# Tuning an antibody against a Moraxellaceae immunity protein

The target was the Immunity protein 40 domain-containing protein from Moraxellaceae: MPIELIQDFFVLCNDEKILILGGDIYEKLQDGQFVATYDNWYYEGYNFSESIEMANIYLNKLNEENLYVSFILNN

The starting antibody Fv, with heavy (HC) and light (LC) chains each numbered sequentially, was: VH: EVQLVQSGAEVKKPGESLKISCKGSGYRLLNAAIGWVRQMPGKGLEWMGIIWLFNSEIRYSPSFQGQVTISADKSITTAYLQWSSLKASDTAMYYCARILMGGLEIKIYWGQGTLVTVSS VL: DIVMTQTPLSSPVTLGQPASISCRSSQSVLNRFGDTYLSWLQQRPGQPPRLLIYKVSNRASGVPDRFSGSGAGTDFTLKISRVEAEDVGVYYCMQTLRGLITFGGGTKVEIK

Predicted structure:
């Protein structure tokens, strides 16, 4: 998922009470390939609103273009 | 609660093979990296390498490249450290660690250690 | 590889007095997003290591406030404001930039 779309995703997570366990950050190269940045975050709690807030705090500190996030969700 | 349980102590002779294990528990371990650390008797900590359970990617410290094999079985949340031919200098305590290298907080969960003794 | 150099090798300290441990990295441990991946571990005799400080100055959960970390660039310091008997052990700096971990050589803290 492009980082530009995370706010729409957070609205969905809030409405559906989805617990975000964390995510991994990827960079899209000019040839269209994705490479891992090895940067990520995690949430070990059980509160879905807190998990969204942690994700938002982490993702908003990233200030580069062409970043993509792979979210890890709890079913 | 995240827990790492390592296999028991080993007494071996030079030239023998060995595979030690680090079994994790907890539903979130599958998205983590597992590292291996050597500590020779009376010495400091040495990083050996890391495996990401998600994609089985492995990175070795240069000193350990070609000296050991790191692997995992995701179906049982277990990481392995393996020697094809042990040397007396492999006598050490070996720790596994689950390292959460997050951009907000770093946490480390340690195994209890596996003592490996290699003597003739 | 990023080399981590610790000083001193041994720090004998009188109970209740401060201790200070230095760590120098051979190159920057700052990631592309502005985080400095310098941590401190404690290893008590006969125990696995324990994370004390992450990202220079953040105390891990359950770590007493007498432990503090500081530093910038390639020079970092762990301080114990008042050494207690339970603080005996070996302290390591550790860098974790991009999953390429290295340790300092360790500093033994002991009561004199």
């Amino acid at each position: 998922m492009p980082i530009e779309l995370i706010q729409d995703f957070f609205v969905l997570c809030n409405d559906e009470k989805i617990l975000i366990l964390g995510g991994d950050i990827y960079e899209k190269l000019q040839d269209g390939q994705f490479v891992a940045t090895y940067d990520n975050w995690y949430y070990e709690g059980y509160n879905f609103s807190e998990s969204i807030e942690m994700a938002n705090i982490y993702l908003n500190k990233l200030n580069e273009e062409n970043l993509y996030v792979s979210f890890i969700l709890n079913n | 609660e995240v827990q790492l349980v390592q296999s028991g102590a080993e007494v071996k002779k030079p030239g023998e093979s060995l595979k030690i294990s680090c079994k994790g528990s907890g539903y979130r371990l599958l998205n983590a990296a597992i590292g291996w650390v050597r500590q020779m008797p009376g010495k400091g900590l040495e990083w050996m390498g890391i495996i990401w359970l998600f994609n089985s990617e492995i990175r070795y410290s240069p000193s350990f490249q070609g000296q050991v094999t790191i692997s995992a079985d995701k179906s049982i949340t277990t990481a392995y450290l393996q020697w094809s031919s042990l040397k007396a200098s492999d006598t050490a305590m070996y720790y596994c660690a689950r390292i959460l290298m997050g951009g907000l907080e770093i946490k480390i969960y340690w195994g209890q250690g596996t003592l490996v003794t290699v003597s003739s | 590889d990023i080399v981590m150099t610790q000083t001193p090798l041994s720090s004998p300290v009188t109970l209740g007095q401060p201790a200070s441990i230095s760590c120098r990295s051979s190159q920057s441990v700052l990631n592309r997003f502005g985080d400095t991946y310098l941590s401190w571990l404690q290893q008590r005799p006969g125990q696995p290591p324990r994370l004390l400080i992450y990202k220079v100055s953040n105390r891990a959960s359950g770590v007493p406030d007498r432990f503090s970390g500081s530093g910038a660039g390639t020079d970092f310091t762990l301080k114990i404001s008042r050494v207690e008997a339970e603080d005996v052990g070996v302290y390591y700096c550790m860098q974790t930039l991009r999953g390429l971990i290295t340790f300092g050589g360790g500093t033994k803290v002991e009561i004199k």

All structures and binding outcomes described here were computed, and none was measured.

## HC CDR1 and LC CDR1

Round 1 paired HC N31W with LC F33I and was predicted to impair binding. HC N31 had rested against target I72, while the tryptophan also covered L21, G22 and Y42 and hydrogen-bonded to the L21 backbone. LC F33 had nestled among target D39, L62, E64 and L67, but the smaller isoleucine met only Y58 and L62. Target K61 also lost its bonds to LC D35 and HC G103. These losses may have outweighed the tryptophan's gains, though neither swap was tested alone. The starting design remained the reference, the best so far.

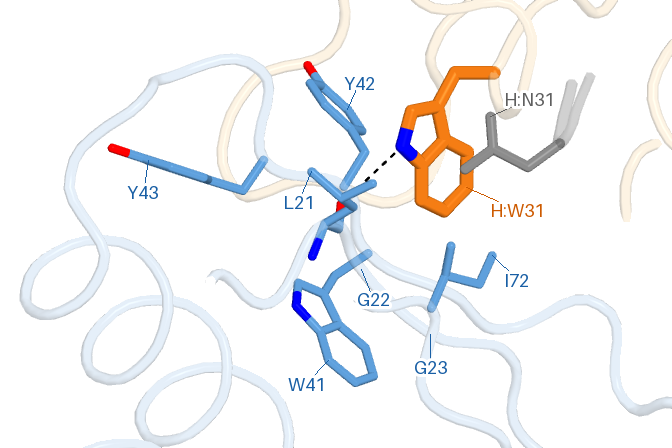
HC N31W beside target L21, G22, G23, W41, Y42, Y43 and I72, with the old side chain gray, the new one orange and target residues blue. Here and below, any dashes link polar atoms that lie close in one sampled model; some don't hold up in repeat predictions, and the text doesn't count them.

## HC CDR3 and the surrounding loops

In round 2, HC G102E sharply reduced predicted binding. The glycine had grazed target N40, W41 and Y42, and the variant could not be placed reliably. Since nearby HC G103 and HC E105 bonded to this stretch through their backbones, a long, charged side chain probably disturbed a close fit.

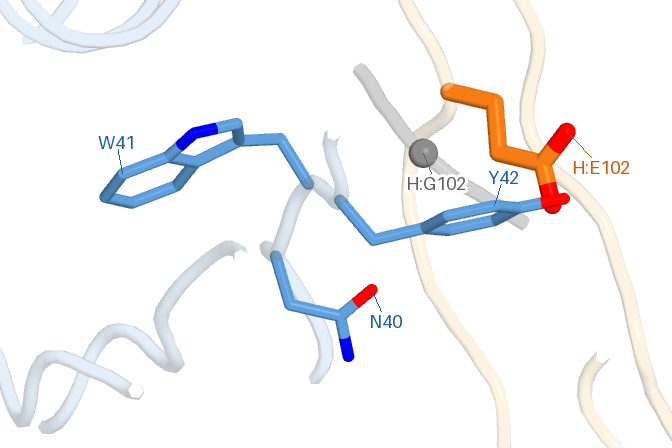
HC G102E with target N40, W41 and Y42.

Round 3 combined HC E57K and LC K55D, and predicted binding was reduced. HC E57 had hydrogen-bonded to target Y38, whereas the lysine merely brushed F34. The LC swap removed a positive charge near target K61, but the aspartate found no lasting partner. The antibody also shifted, and HC G103 lost its backbone bonds to target N40 and K61, which a new bond from HC M101 to N40 apparently did not repay.

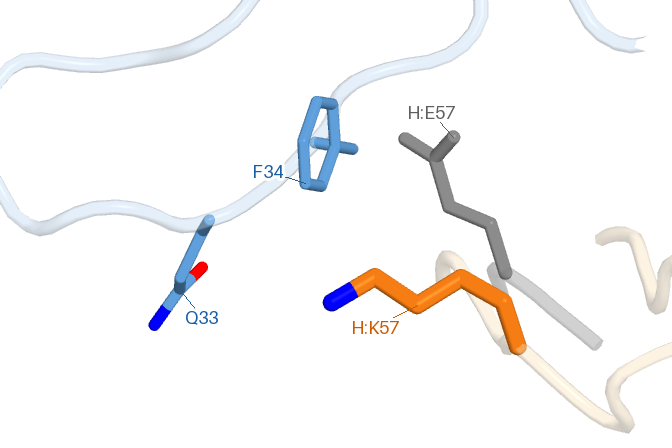
HC E57K near target Q33 and F34, with the old binder overlaid on the new pose.

HC E105M/K107Y, in round 4, was predicted to impair binding severely. HC E105 had made a backbone hydrogen bond to target Y42, and HC K107 had lain against that ring while forming a salt bridge with E44. No trustworthy pose emerged. Tyrosine cannot supply the lysine's charge, which was one plausible cause.

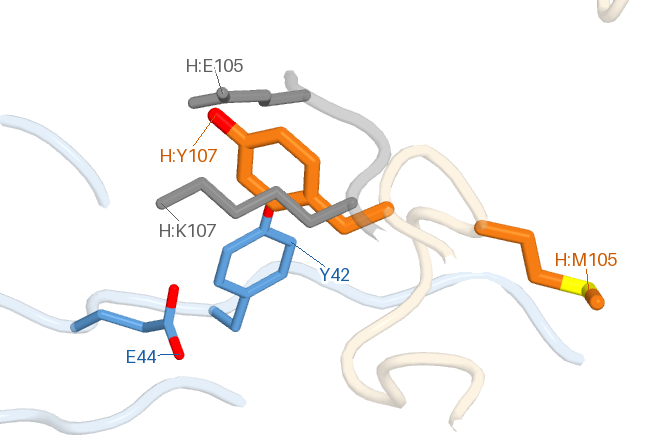
HC E105M/K107Y overlaid on the earlier pose, with target Y42 and E44.

Round 5 tried HC I106F/K107F, which greatly reduced predicted binding. HC I106 had only skimmed target Y42, and where the new rings would sit was uncertain. This round and the previous one both removed the lysine facing target E44, suggesting that it mattered, although a second swap clouded each comparison.

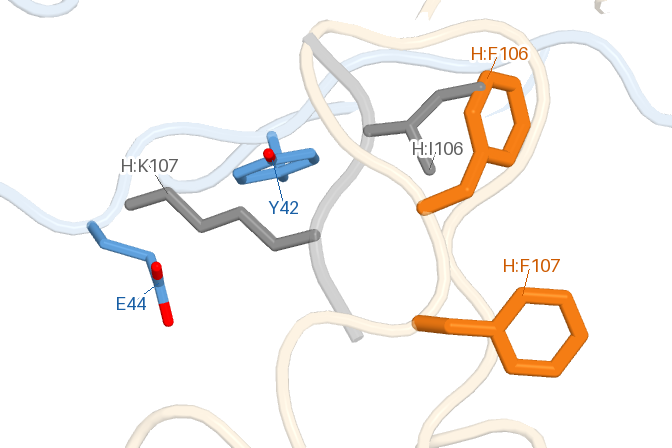
HC I106F/K107F overlaid on the earlier pose, with target Y42 and E44.

With HC R59I and LC R32Q/F33Y in round 6, predicted binding fell steeply. HC R59 had leaned on and hydrogen-bonded to target Y38, LC R32 had formed salt bridges with E27 and E64, and LC F33 had covered the patch around L62. The variant had no dependable pose. Losing the charge pairing may have hurt, but the swaps could not be separated.

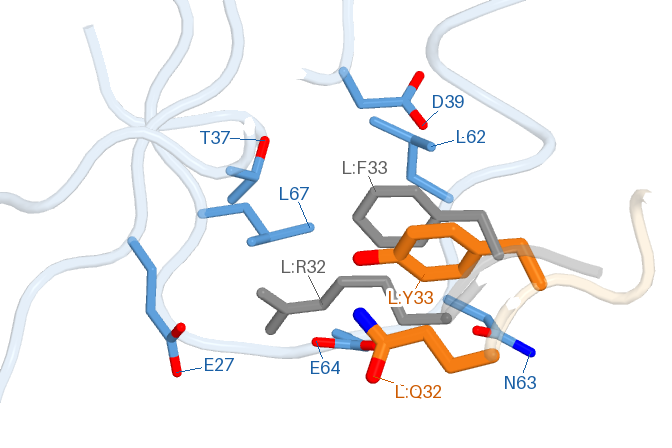
LC R32Q/F33Y overlaid on the earlier pose, with target E27, T37, D39, L62, N63, E64 and L67.

Round 7 introduced HC M101N, which was predicted to improve binding. Methionine and asparagine both made only glancing contact with target N40, so the contacts did not explain the gain. Perhaps a small polar residue better suited a loop position with little to pack against. This design became the reference.

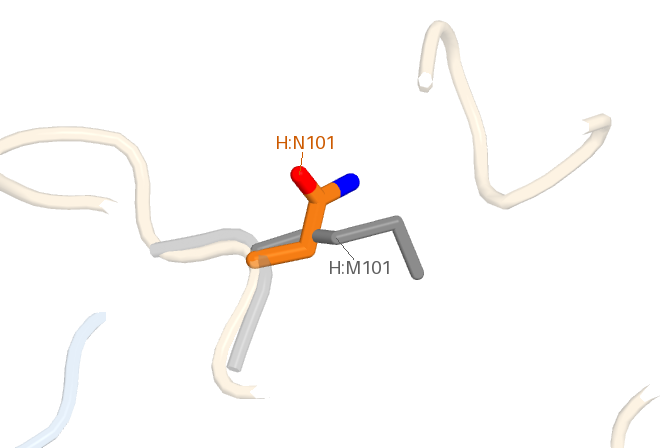
HC M101N, with no target residue near enough to be drawn.

Round 8 brought HC A32S/F54H/L104F, and predicted binding improved. HC L104 had touched I57 and Y58 on the target's helix, and phenylalanine extended that hydrophobic contact to W41 and M54. In CDR2, HC F54 had pressed a nonpolar ring against target D24, whereas histidine hydrogen-bonded to that acid and rested on I72. HC position 32 made no lasting contact either way.

Both new rings looked like better chemical matches, though no swap could be credited alone. All three were carried forward, despite lost hydrogen bonds from HC R59 to target Y38 and from HC Y109 to target E44.

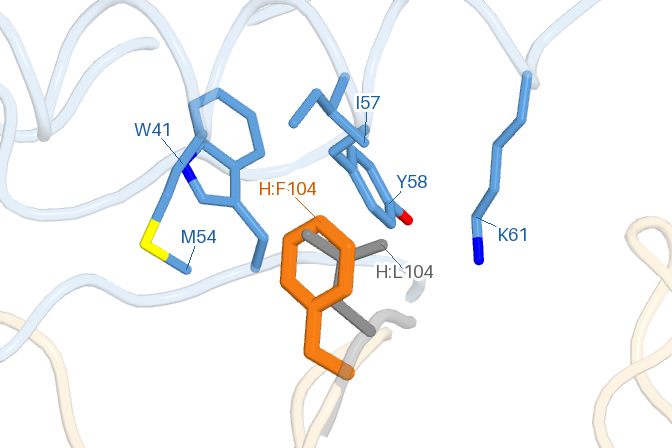
HC L104F with target W41, M54, I57, Y58 and K61.

In round 9, HC L100G with LC R98Q was predicted to impair binding. The leucine had packed against target Y42 and E44, while glycine scarcely reached Y42. The glutamine likewise kept little of the arginine's contact with target Y38. HC G103 and HC E105 lost their backbone bonds to target N40 and Y42, with HC N101 bonding there instead. Reduced packing and a more flexible loop could both have contributed.

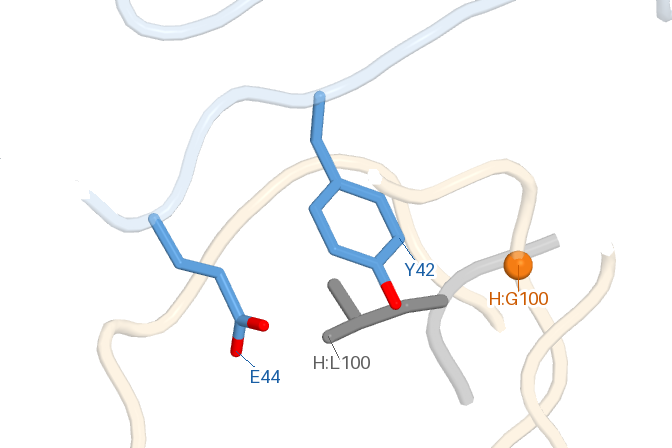
HC L100G with target Y42 and E44.

## The arginines around the interface

Round 10 tested LC R32H alone, and predicted binding was reduced. The arginine's salt bridges to target E27 and E64 gave way to a faint touch on E64. Histidine is shorter and mostly neutral, so this acidic patch appeared to favor a long, positively charged partner.

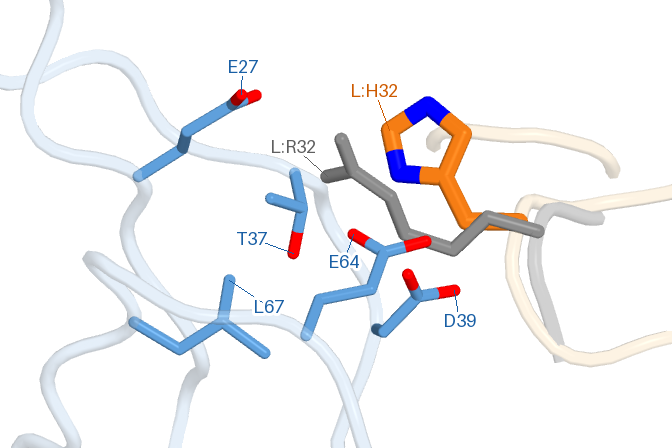
LC R32H with target E27, T37, D39, E64 and L67.

HC R59E followed in round 11 and lowered predicted binding. The glutamate kept the packing against target Y38 and added a hydrogen bond, but neighboring HC E57 lost both its bond and its packing there. Two acids close together may have repelled each other while competing for the same tyrosine.

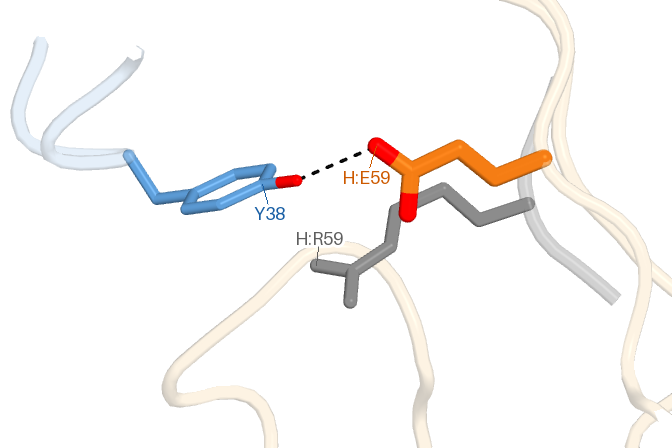
HC R59E with target Y38.

After HC R28L in round 12, predicted binding was essentially unchanged. The arginine had lain against target L21 and Y46 and hydrogen-bonded to the backbone of E44 and G45. Leucine only grazed L21, while HC N31 gained contact with target Y42. Either that gain compensated or the arginine's contacts were worth less than they looked. The reference kept its arginine.

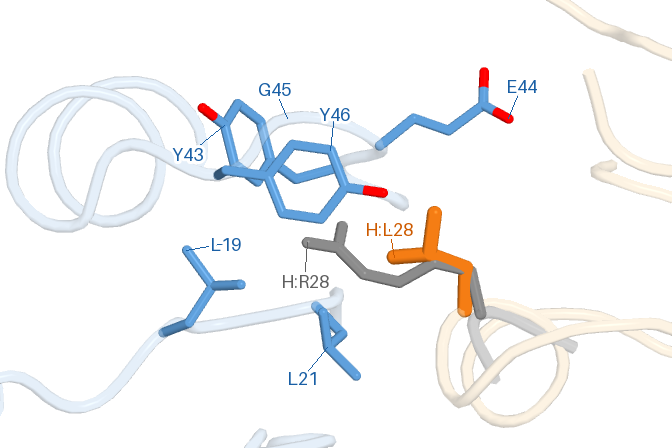
HC R28L with target L19, L21, Y43, E44, G45 and Y46.

## HC CDR3 along target N40 to E44

Round 13 made the swaps HC L100F/G102I/Y109N, and predicted binding was greatly reduced. The phenylalanine kept the leucine's contact with target E44 but lost Y42. The isoleucine also met E44, rather than the N40 to Y42 stretch that glycine had skimmed, and the asparagine lost the tyrosine's light touch on E44. HC G103 lost its backbone bond to target N40, and HC F104 left W41 and M54. Added bulk may have pried the loop away, consistent with round 2.

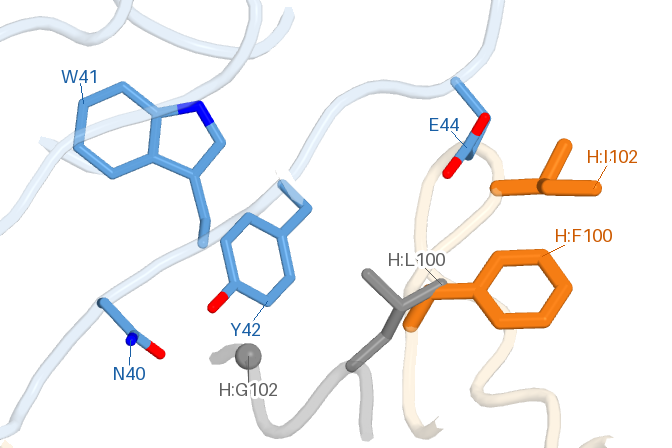
HC L100F/G102I with target N40, W41, Y42 and E44.

Round 14 joined HC L100I to LC R32T and was predicted to impair binding. Isoleucine retained the contacts with target Y42 and E44, although HC G103 lost its bond to N40 and HC F104 slipped off W41. Threonine gave up the salt bridges to target E27 and E64 and only brushed D39. That loss echoed round 10, but the isoleucine's branching near the backbone may also have unsettled the loop.

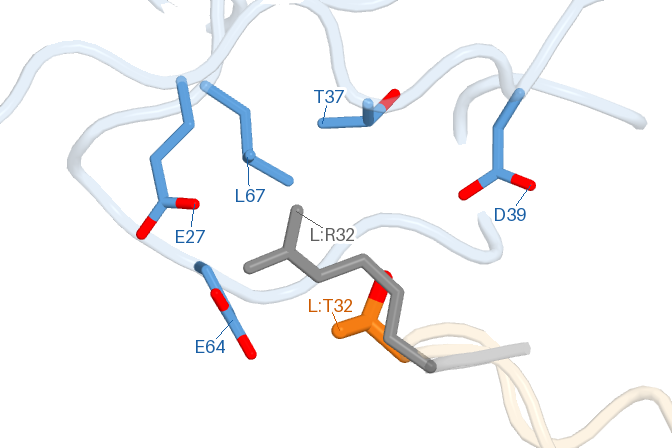
LC R32T with target E27, T37, D39, E64 and L67.

## HC CDR1 and the target's strands

In round 15, HC N31T with LC R98G improved predicted binding. The asparagine had touched target L21 and hydrogen-bonded to the backbone of L21 and Y43. Threonine instead tucked against G23, N40 and I72, bonding to N40 and the W41 backbone. Its methyl and hydroxyl groups plausibly suited this partly polar site. The glycine largely gave up the arginine's packing on target Y38, so the contacts pointed toward the threonine, though neither swap was isolated. Both entered the reference.

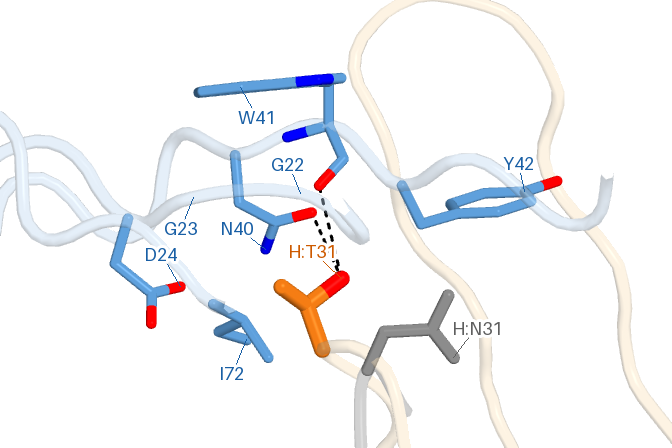
HC N31T with target G22, G23, D24, N40, W41, Y42 and I72.

Round 16 tried HC L30D, and predicted binding was reduced. The leucine had sat against target L21 and Y42, whereas aspartate made only marginal contact with L21, I72 and L73. Farther away, the salt bridge between LC D35 and target K61 disappeared. A short, charged side chain was probably a poor match for this hydrophobic surface.

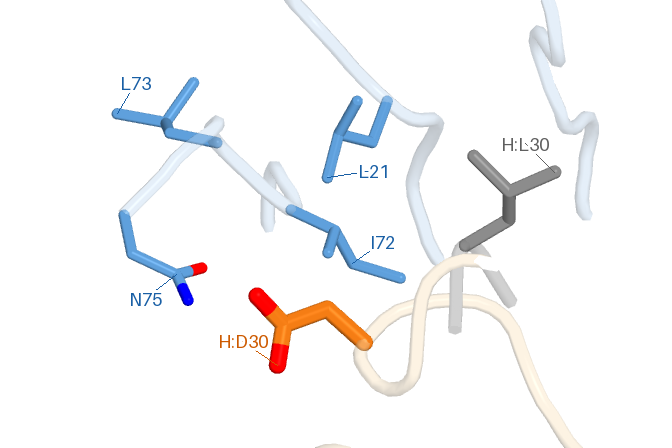
HC L30D near target L21, I72, L73 and N75, with the old binder overlaid on the new pose.

## The whole interface

The best design came from round 15 and carried HC N31T/A32S/F54H/M101N/L104F with LC R98G. Its predicted binding was greatly improved over the start, and its interface was modelled with confidence.

Its sequence was: VH: EVQLVQSGAEVKKPGESLKISCKGSGYRLLTSAIGWVRQMPGKGLEWMGIIWLHNSEIRYSPSFQGQVTISADKSITTAYLQWSSLKASDTAMYYCARILNGGFEIKIYWGQGTLVTVSS VL: DIVMTQTPLSSPVTLGQPASISCRSSQSVLNRFGDTYLSWLQQRPGQPPRLLIYKVSNRASGVPDRFSGSGAGTDFTLKISRVEAEDVGVYYCMQTLGGLITFGGGTKVEIK

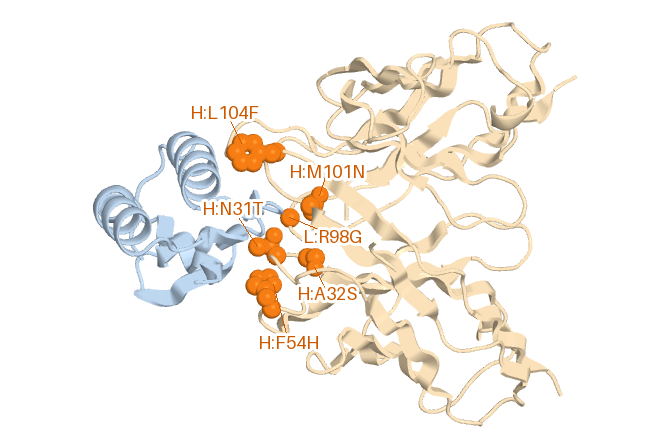
The final complex, with the target pale blue, the binder pale orange and side chains that differ from the start as orange spheres.

The predictions favored an HC CDR3 lying close along target N40 to Y42, held by backbone bonds from HC G103 and HC E105. That meant glycine at HC 102, leucine at HC 100 against Y42 and lysine at HC 107 facing E44. Asparagine beat methionine at HC 101 for unclear reasons. Elsewhere, the predictions favored a hydrophobic HC 30 against target L21 and arginine at LC 32 for E27 and E64.

With support only from combined swaps, they also favored an aromatic HC 104 against the target's helix, threonine at HC 31 beside N40 and a hydrogen-bonding ring at HC 54 for D24. The best design retained HC W52, HC E57 and HC R59 around target Y38, LC F33 on L62 and L67, and LC D35 paired with K61. HC R28 and LC R98 appeared more replaceable.

The changes to avoid, according to the predictions, were bulk at HC 102, acids at HC 30 or HC 59, and loss of the positive charge at LC 32 or, less certainly, HC 107.